Engineer: This site on small ribosomal subunit protein uS8 mixes lysines and acidic residues with loops rich in asparagine and glutamine. How does an antibody Fv pay for stripping water from so polar a surface?

The target sequence is: MITDPIANVVCQINNAIRVKQKEATFYSSKVIKSILQIFEDEGYIEGFVHKTSETGISVATVFFKYKDGVSAIRGIKRVSKPGYRVYCKAKNLPIVMNGMGTAIISTNQNVMGEKESRKLNLGGEVLLHIW

The starting heavy chain (HC) and light chain (LC) are: VH: EVQLVQSGPELKKPGASVKVSCKASGYDFTDSNMNWVRQAPGQGLEWMGWINPDTGETTYADDFKGRFVFSLDTSVSTAYLQISSLKAEDTAVYYCERFGDSDNWGQGTLVTVSS VL: DIQVTQSPSSLSASVGDRVTITCITSTDTIDGLNWYQQKPGKVPKLLISGADKLEPGVPSRFSGSGSGTDFTLTISSLQPEDVATYYCLQLFGGLTTFGQGTKVEIK

In silico complex, binder last:
């Protein structure tokens, strides 16, 4: 039973990079696909593939980026949780690692990084930090 | 609760300028970007760009770079669209639009440019 | 260059018919597509945000679906008050692009 699918993805990514796996496969969703696209656009992963089966189940495979044995993902942390949601206005969005990282924001337009969220003046739920 | 009230219709000659106002109420003016949208008679909607009332940053769609200028007066929660060197093809309804907690449109301002 | 192709450009249907409008984008915009309704002489009204989220007060006969570059607005049972022009709106990287519009009429 998965009560927080985003937390599950965060956990699986942390476990995979700790043991330096080349890729990881996990259940996905529309929101998780959006998050992975931002990770690719920001340079945290080499890429990903997202497939939906005939039964409607979505699965994603992420291809990790390493340089000299070190993951491009230094850390990843779940912020908003089903039992305790975290919301911010665009002007109050957190700056992750003095701007070296990224906060992922679920806005009423789409899921985006905090830089784009701030530019568009769209606040929302802070899903996770990555750095 | 959120309202965007635009200035009234304008009749202008080619070469003149016009300034359309959009007064906002019911929310913190600096919490949402103000968009501008054009609709020529019988035509579809064209997004023109936005202005961020917190930072002053603007973005214009390619077709609206040049003669179209967005500005603000935050003391009266008002956004402005200024169009210079008016052409007949600028004849259109101009909407302001705010997409924040809700999607809100002004009533539109008809600008007619004719000799 | 972001392009949004909306089809059909117009359609005519009977009351009670199922109506489908399609929007195809040139760039994958996973959650950045909205649907608007503009009735004759009225301002546009947001119906669907994020491809599939029905806005408050919008009748349940309206639904949205799709992902990637292929999106659909469906009216399950067309009503006389649904006569309008419908627009999709793509959001990408701070830029916004409307589809060309679909005019819906009753036979």
């Amino acid at each position: 039973m998965i009560t927080d699918p985003i937390a599950n993805v965060v956990c699986q990514i942390n476990n995979a990079i700790r043991v330096k796996q080349k890729e990881a496969t996990f259940y996905s969703s529309k929101v998780i696909k959006s998050i992975l696209q931002i990770f690719e656009d920001e340079g945290y992963i080499e890429g990903f593939v997202h497939k939906t089966s005939e039964t409607g189940i979505s699965v994603a495979t992420v291809f990790f980026k390493y340089k000299d044995g070190v993951s491009a993902i230094r850390g990843i942390k779940r912020v908003s949780k089903p039992g305790y949601r975290v919301y911010c206005k665009a002007k109050n969005l957190p700056i992750v690692m003095n701007g070296m990282g990224t906060a992922i924001i679920s806005t009423n337009q789409n899921v985006m990084g905090e830089k784009e969220s701030r530019k568009l003046n769209l606040g929302g739920e802070v899903l996770l930090h990555i750095w | 609760e959120v309202q965007l009230v635009q200035s009234g219709p304008e009749l202008k000659k080619p070469g003149a300028s016009v300034k359309v106002s959009c007064k906002a109420s019911g929310y913190d003016f600096t919490d949402s970007n103000m968009n501008w949208v054009r609709q020529a008679p019988g035509q579809g909607l064209e997004w023109m760009g936005w202005i961020n009332p917190d930072t002053g940053e603007t973005t214009y769609a390619d077709d609206f770079k040049g003669r179209f200028v967005f500005s603000l007066d935050t003391s009266v929660s008002t956004a402005y669209l200024q169009i210079s060197s008016l052409k007949a093809e600028d004849t259109a309804v101009y909407y302001c639009e705010r997409f924040g907690d809700s999607d809100n449109w002004g009533q539109g301002t008809l600008v007619t440019v004719s000799s | 260059d972001i392009q949004v192709t909306q089809s059909p450009s117009s359609l005519s249907a009977s009351v009670g018919d199922r109506v489908t409008i399609t929007c195809i984008t040139s760039t994958d915009t996973i959650d950045g597509l909205n649907w608007y309704q503009q009735k004759p002489g009225k301002v546009p009204k947001l119906l669907i945000s994020g491809a599939d989220k029905l806005e408050p007060g919008v009748p349940s006969r309206f639904s949205g679906s799709g992902s990637g570059t292929d999106f659909t607005l469906t009216i399950s049972s067309l009503q006389p008050e649904d006569v309008a022009t419908y627009y999709c709106l793509q959001l990408f990287g701070g830029l916004t692009t409307f589809g060309q519009g679909t005019k819906v009429e009753i036979k």

Analyst: Buried polar groups need new partners. Initially the HC meets target K89, K91, N108, Q109 and K119 to N121, while the LC meets the helix bearing K30, plus Q109, N110 and E116. All structures and shifts in binding here are computed, not measured. Numbering is sequential along each chain, and each step is compared with the template, the best design so far.

Engineer: Determine whether binding rises after HC M34I + LC F92H.

Analyst: Yes, it is predicted to rise, and this becomes the template. HC position 34 has no lasting target contact either way, and LC H92 only grazes target E116. Elsewhere, LC N34 gains a hydrogen bond to target Q109, and LC L91 settles against target L120. The benefit may be indirect, and neither change can be credited alone.

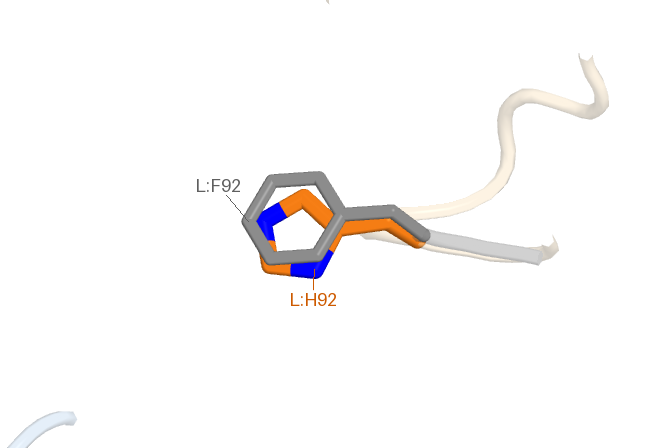
LC F92H, with the old side chain gray and the new one orange; target residues, blue in the close-ups, are too distant to appear here. Here and below, any dashes link polar atoms that lie close in one sampled model; the description keeps to bonds found in a majority of the models.

Engineer: True or false: HC N52R + HC F99I + LC A51G + LC G94D weakens binding.

Analyst: True, it is predicted to be far weaker, with no reliable bound arrangement. In the template, HC N52 hydrogen-bonds to target N121 and the R118 backbone, and HC F99 rests against target N108 and Q109. Both LC positions are marginal contacts. Arginine may be too long for the asparagine's place, but four changes share the blame.

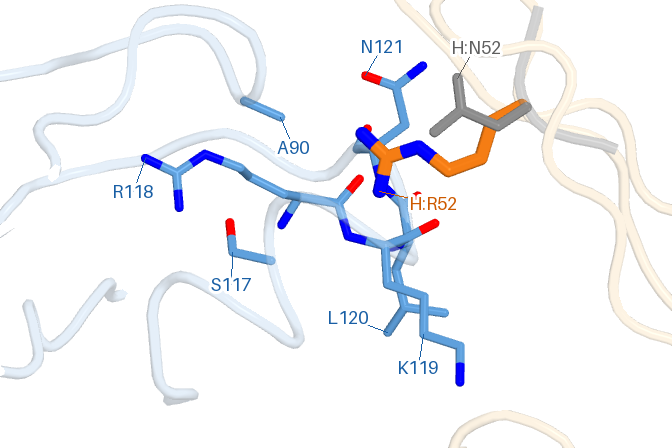
HC N52R, overlaid on the template's pose, near target R118, K119, L120 and N121.

Engineer: What happens to binding with HC D54N + HC D103S + LC G93K + LC T96S?

Analyst: It probably improves, and all four changes carry forward. HC position 54, in CDR-H2, loosens its contact with target K91, and LC position 93 loses its backbone hydrogen bond to target E116. The other two have no persistent contact. The contacts don't explain the gain, though a lysine near E116 could be electrostatically favorable.

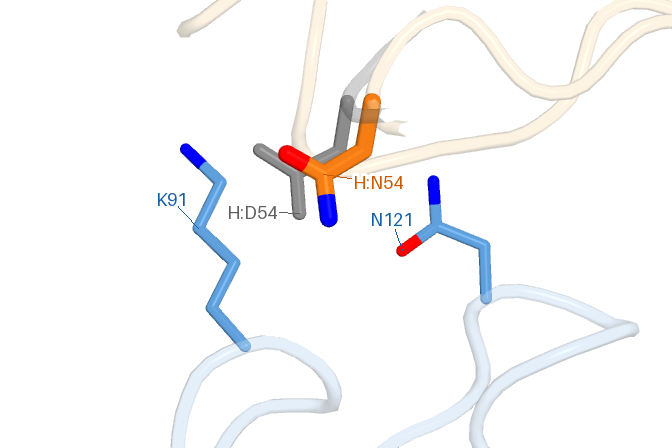
HC D54N beside target K91 and N121.

Engineer: Will the target be bound less tightly after HC D31R + HC F99L?

Analyst: Yes, far less tightly in the prediction, which finds no dependable placement. HC D31, in CDR-H1, forms salt bridges with target K89 and K91, so arginine plausibly turns attraction into repulsion. Leucine also removes the HC F99 ring that lies against target Q109. Either could matter.

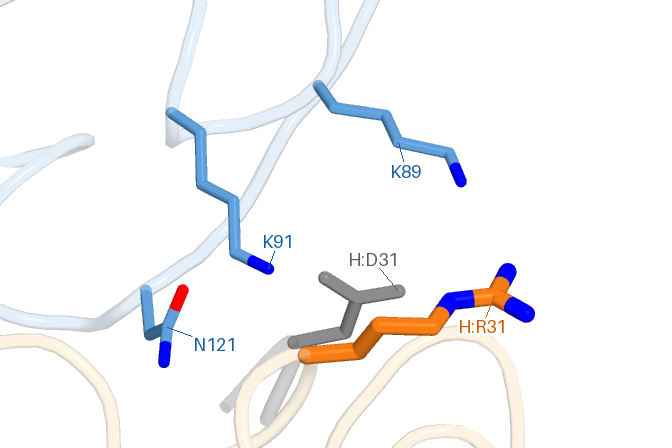
HC D31R, superimposed on the template's pose, near target K89, K91 and N121.

Engineer: Might HC N33Y + LC N34D be expected to bind more poorly?

Analyst: Yes, much poorer binding is expected, and the docking is uncertain. HC N33 hydrogen-bonds to target N121 and the backbone of K119 and L120, a compact network that tyrosine probably cannot reproduce. LC N34 bonds to target Q109, and aspartate would put a charge there while removing a hydrogen-bond donor.

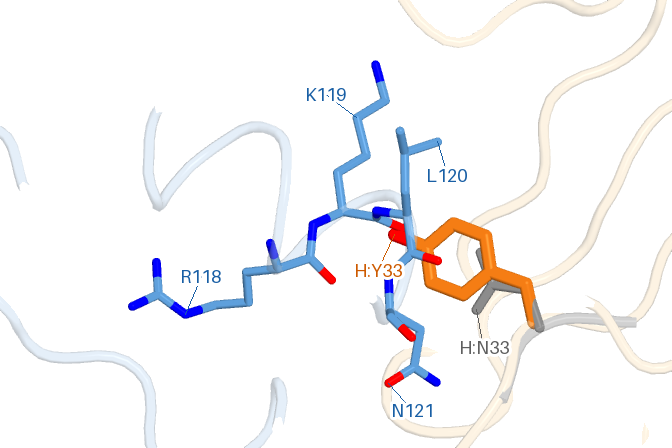
HC N33Y, placed in the template's pose, near target R118 through N121.

Engineer: Determine whether binding rises after HC D101F + LC K53S.

Analyst: No, it is predicted to fall. HC position 101, in CDR-H3, goes from brushing target N108 to hydrogen-bonding with it, but through the backbone, which needs no phenyl ring. LC S53 loses the lysine's light contacts with target T107, N108 and Q109. Perhaps this polar loop offers the ring too little in return.

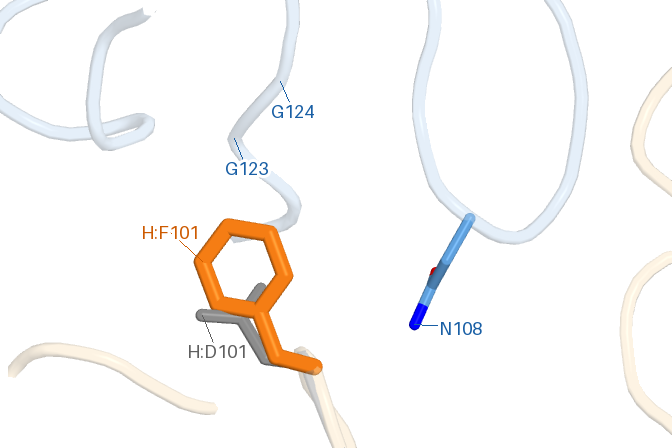
HC D101F near target N108, G123 and G124.

Engineer: True or false: LC D31N + LC E55Q weakens binding.

Analyst: False, predicted binding strengthens, giving a new template. LC D31, in CDR-L1, only skims target N110 by this stage, whereas N31 lies against target K30. LC position 55 stays out of contact. LC G50 gains a backbone-to-backbone hydrogen bond with target Q109, LC K93 bonds through its backbone to target E116, and HC N33 regains packing against target L120. Together these may outweigh a lost salt bridge between HC D28 and target K91.

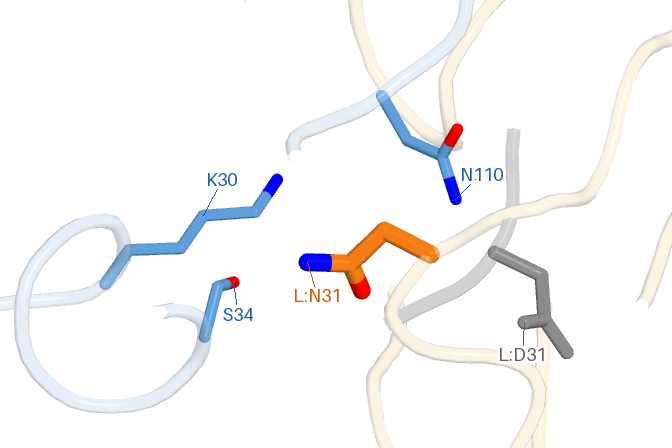
LC D31N with target K30, S34 and N110.

Engineer: What happens to binding with HC D28N + HC S32H + HC N52W + LC N34Q?

Analyst: It probably deteriorates sharply, and no trustworthy complex emerges. HC D28 and S32 are fringe contacts, but HC N52 bonds to target N121 and the K119 backbone, and LC N34 to target Q109. Tryptophan adds bulk, and glutamine moves the amide outward by one carbon. I suspect both sites need a short side chain, though neither is isolated.

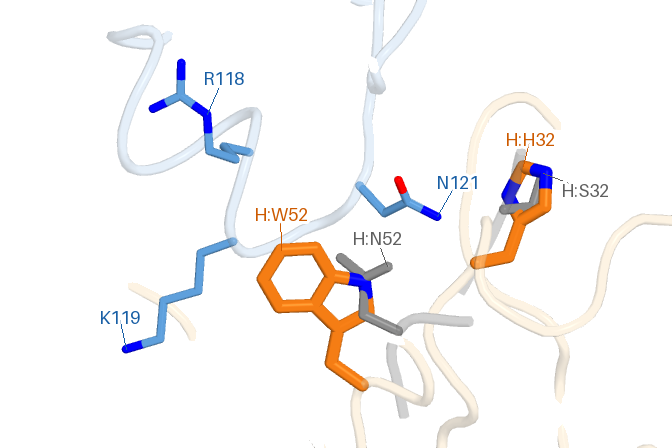
HC N52W and HC S32H near target R118, K119 and N121.

Engineer: Will the target be bound less tightly after HC S32D + LC N31H?

Analyst: Yes, the modelled loss is large. HC position 32 still just brushes target N121, and LC H31 keeps target K30 while adding N110. However, LC I30 loses its backbone hydrogen bond to target N110, HC F99 leaves target L122, and HC N54 leaves target K91. The changes seem to unsettle their neighbors.

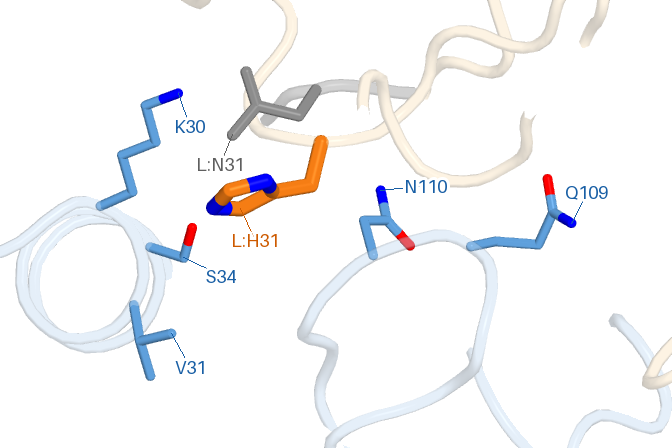
LC N31H among target K30, S34, Q109 and N110.

Engineer: Might HC T30N + HC F99Q + LC I30V + LC N34F be expected to bind more poorly?

Analyst: Yes, a steep drop is expected. HC N30 keeps the backbone bond to target N121 but loses threonine's bond to K91. HC Q99 keeps target Q109 but not L122. The shorter LC V30 retains target S34 while losing Q37 and the backbone bond to N110. LC F34 touches target Q109, but its ring cannot replace the amide's hydrogen bond. With every position giving something up, no single cause stands out.

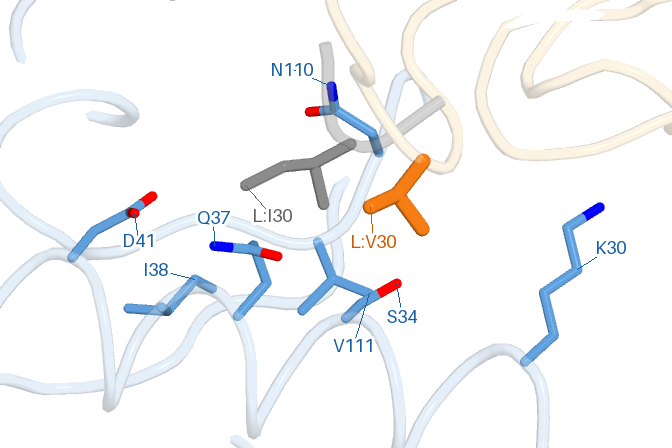
LC I30V near target K30, S34, Q37 and N110.

Engineer: Determine whether binding rises after LC N34Y + LC K53N.

Analyst: No, it is predicted to fall a long way. LC position 34 switches its hydrogen bond from target Q109 to N110, and LC position 53 from the target T107 backbone to K30. CDR-H3 gains bonds, but CDR-H2 loses contacts: HC W50 with target L120, and HC N52 and E57 with target K119. The Fv may be shifting, so the new bonds come at the expense of established ones.

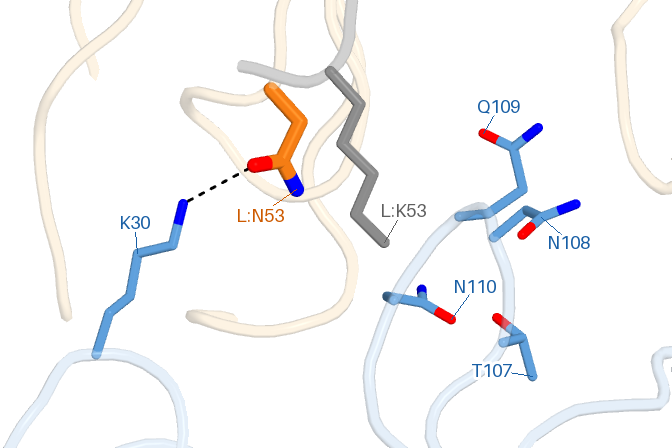
LC K53N with target K30 and T107 through N110.

Engineer: True or false: HC E57D + HC F99S weakens binding.

Analyst: True, it is predicted to weaken. Both side chains shrink: HC D57 no longer reaches target K119, and HC S99 loses target L122 and scarcely meets Q109. LC N34 and G50 also lose their hydrogen bonds to target Q109, which suggests that the phenylalanine helps seat this loop between the chains.

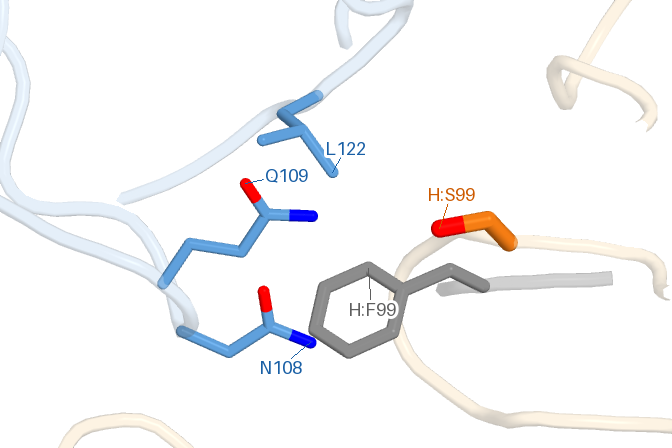
HC F99S beside target N108, Q109 and L122.

Engineer: What happens to binding with HC D31G + LC L91F?

Analyst: It probably stays level, so the template stands. HC G31 gives up the salt bridges to target K89 and K91, while HC D28 picks up one with K91. LC F91, in CDR-L3, keeps target Q109 and trades L120 for N110. HC D31 therefore looks dispensable in this setting, perhaps because the neighboring acid compensates.

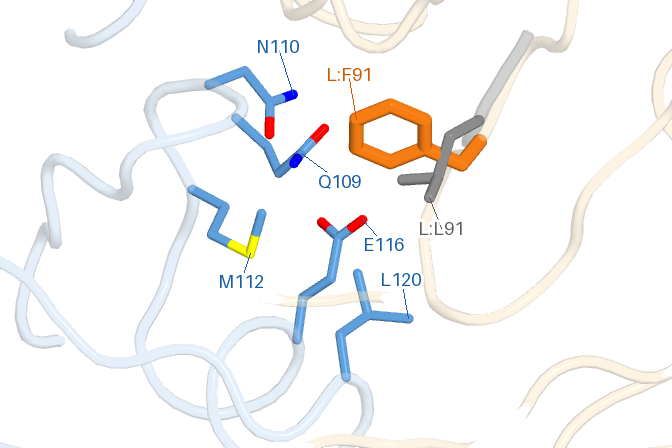
LC L91F near target Q109, N110, E116 and L120.

Engineer: Will the target be bound less tightly after HC F99R + HC G100S?

Analyst: Yes, less tightly, according to the prediction. HC R99 keeps target Q109 but loses L122, and HC S100 lacks glycine's backbone bond to target N108. LC L91 also parts from target Q109. A charged side chain may be a poor substitute for a ring beside that leucine.

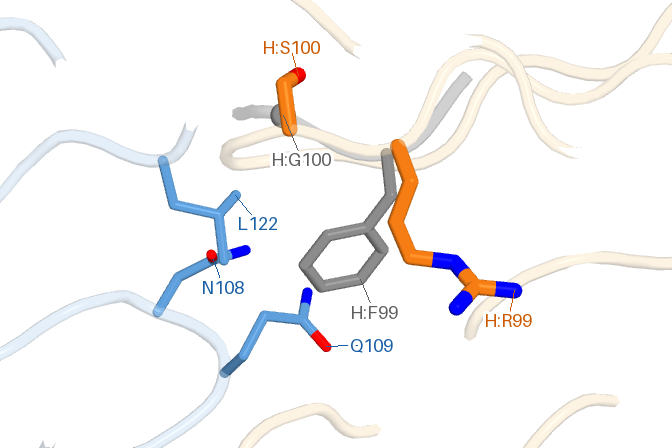
HC F99R and HC G100S with target N108, Q109 and L122.

Engineer: Might HC S32I + HC F99M be expected to bind more poorly?

Analyst: Yes, it should bind much more poorly. HC position 32 remains at the edge of target N121, while HC M99 exchanges target Q109 and L122 for L120. LC K93 gains a salt bridge to target D41, but HC D31 loses target K89 and CDR-L1 loses contacts with target K30 and N110. Hydrophobicity alone may not suffice at HC position 99, although S32I could also be responsible.

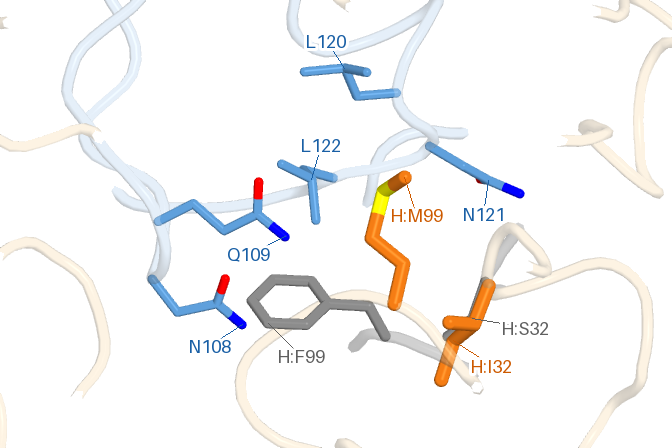
HC F99M and HC S32I near target N108, Q109 and L120 through L122.

Engineer: Determine whether binding rises after HC G100S + LC L91F.

Analyst: No, predicted binding stays flat and the template is kept. HC position 100 moves its backbone bond from target N108 to Q109, and HC D101 takes up N108. LC F91 again trades target L120 for N110, while HC F99 swaps target L122 for L120. Serine is tolerated here, which points toward F99R as the cause of the earlier loss with G100S, without proving it.

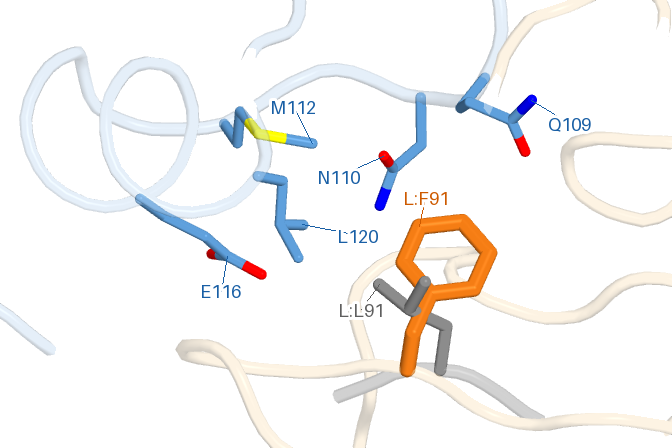
LC L91F alongside target Q109, N110, E116 and L120.

Engineer: Which design comes out best?

Analyst: The template from step seven, carrying HC M34I + D54N + D103S and LC D31N + E55Q + F92H + G93K + T96S. Its predicted binding is far better than the starting design's, and its interface is modelled with confidence.

Its sequences are: VH: EVQLVQSGPELKKPGASVKVSCKASGYDFTDSNINWVRQAPGQGLEWMGWINPNTGETTYADDFKGRFVFSLDTSVSTAYLQISSLKAEDTAVYYCERFGDSSNWGQGTLVTVSS VL: DIQVTQSPSSLSASVGDRVTITCITSTDTINGLNWYQQKPGKVPKLLISGADKLQPGVPSRFSGSGSGTDFTLTISSLQPEDVATYYCLQLHKGLSTFGQGTKVEIK

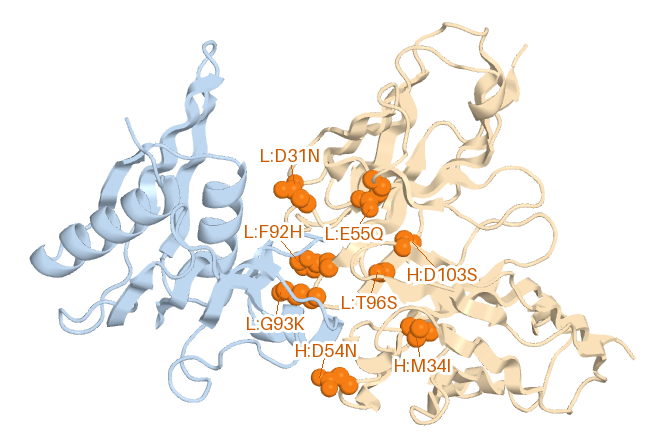
The final complex, with the target pale blue, the binder pale orange and side chains that differ from the start as orange spheres.

Engineer: So what does this target want from a binder?

Analyst: The predictions favor short amides on its polar loops: HC N33 and N52 against target K119 to N121, and LC N34 against target Q109. They favor phenylalanine at HC position 99, by target Q109 and L122. Every variant replacing one of these four fares worse, though always with other changes present. HC W50 and LC I30 supply packing, HC T30 bonds to target K91, and LC D52 pairs with target K30.

There is some latitude at LC position 91 and HC positions 31 and 100. The predicted gains accompany changes at or beyond the rim, several of which remove acidic groups. On this evidence, avoid enlarging or charging the central asparagines, replacing the HC F99 ring, or pointing a positive charge at target K89 and K91.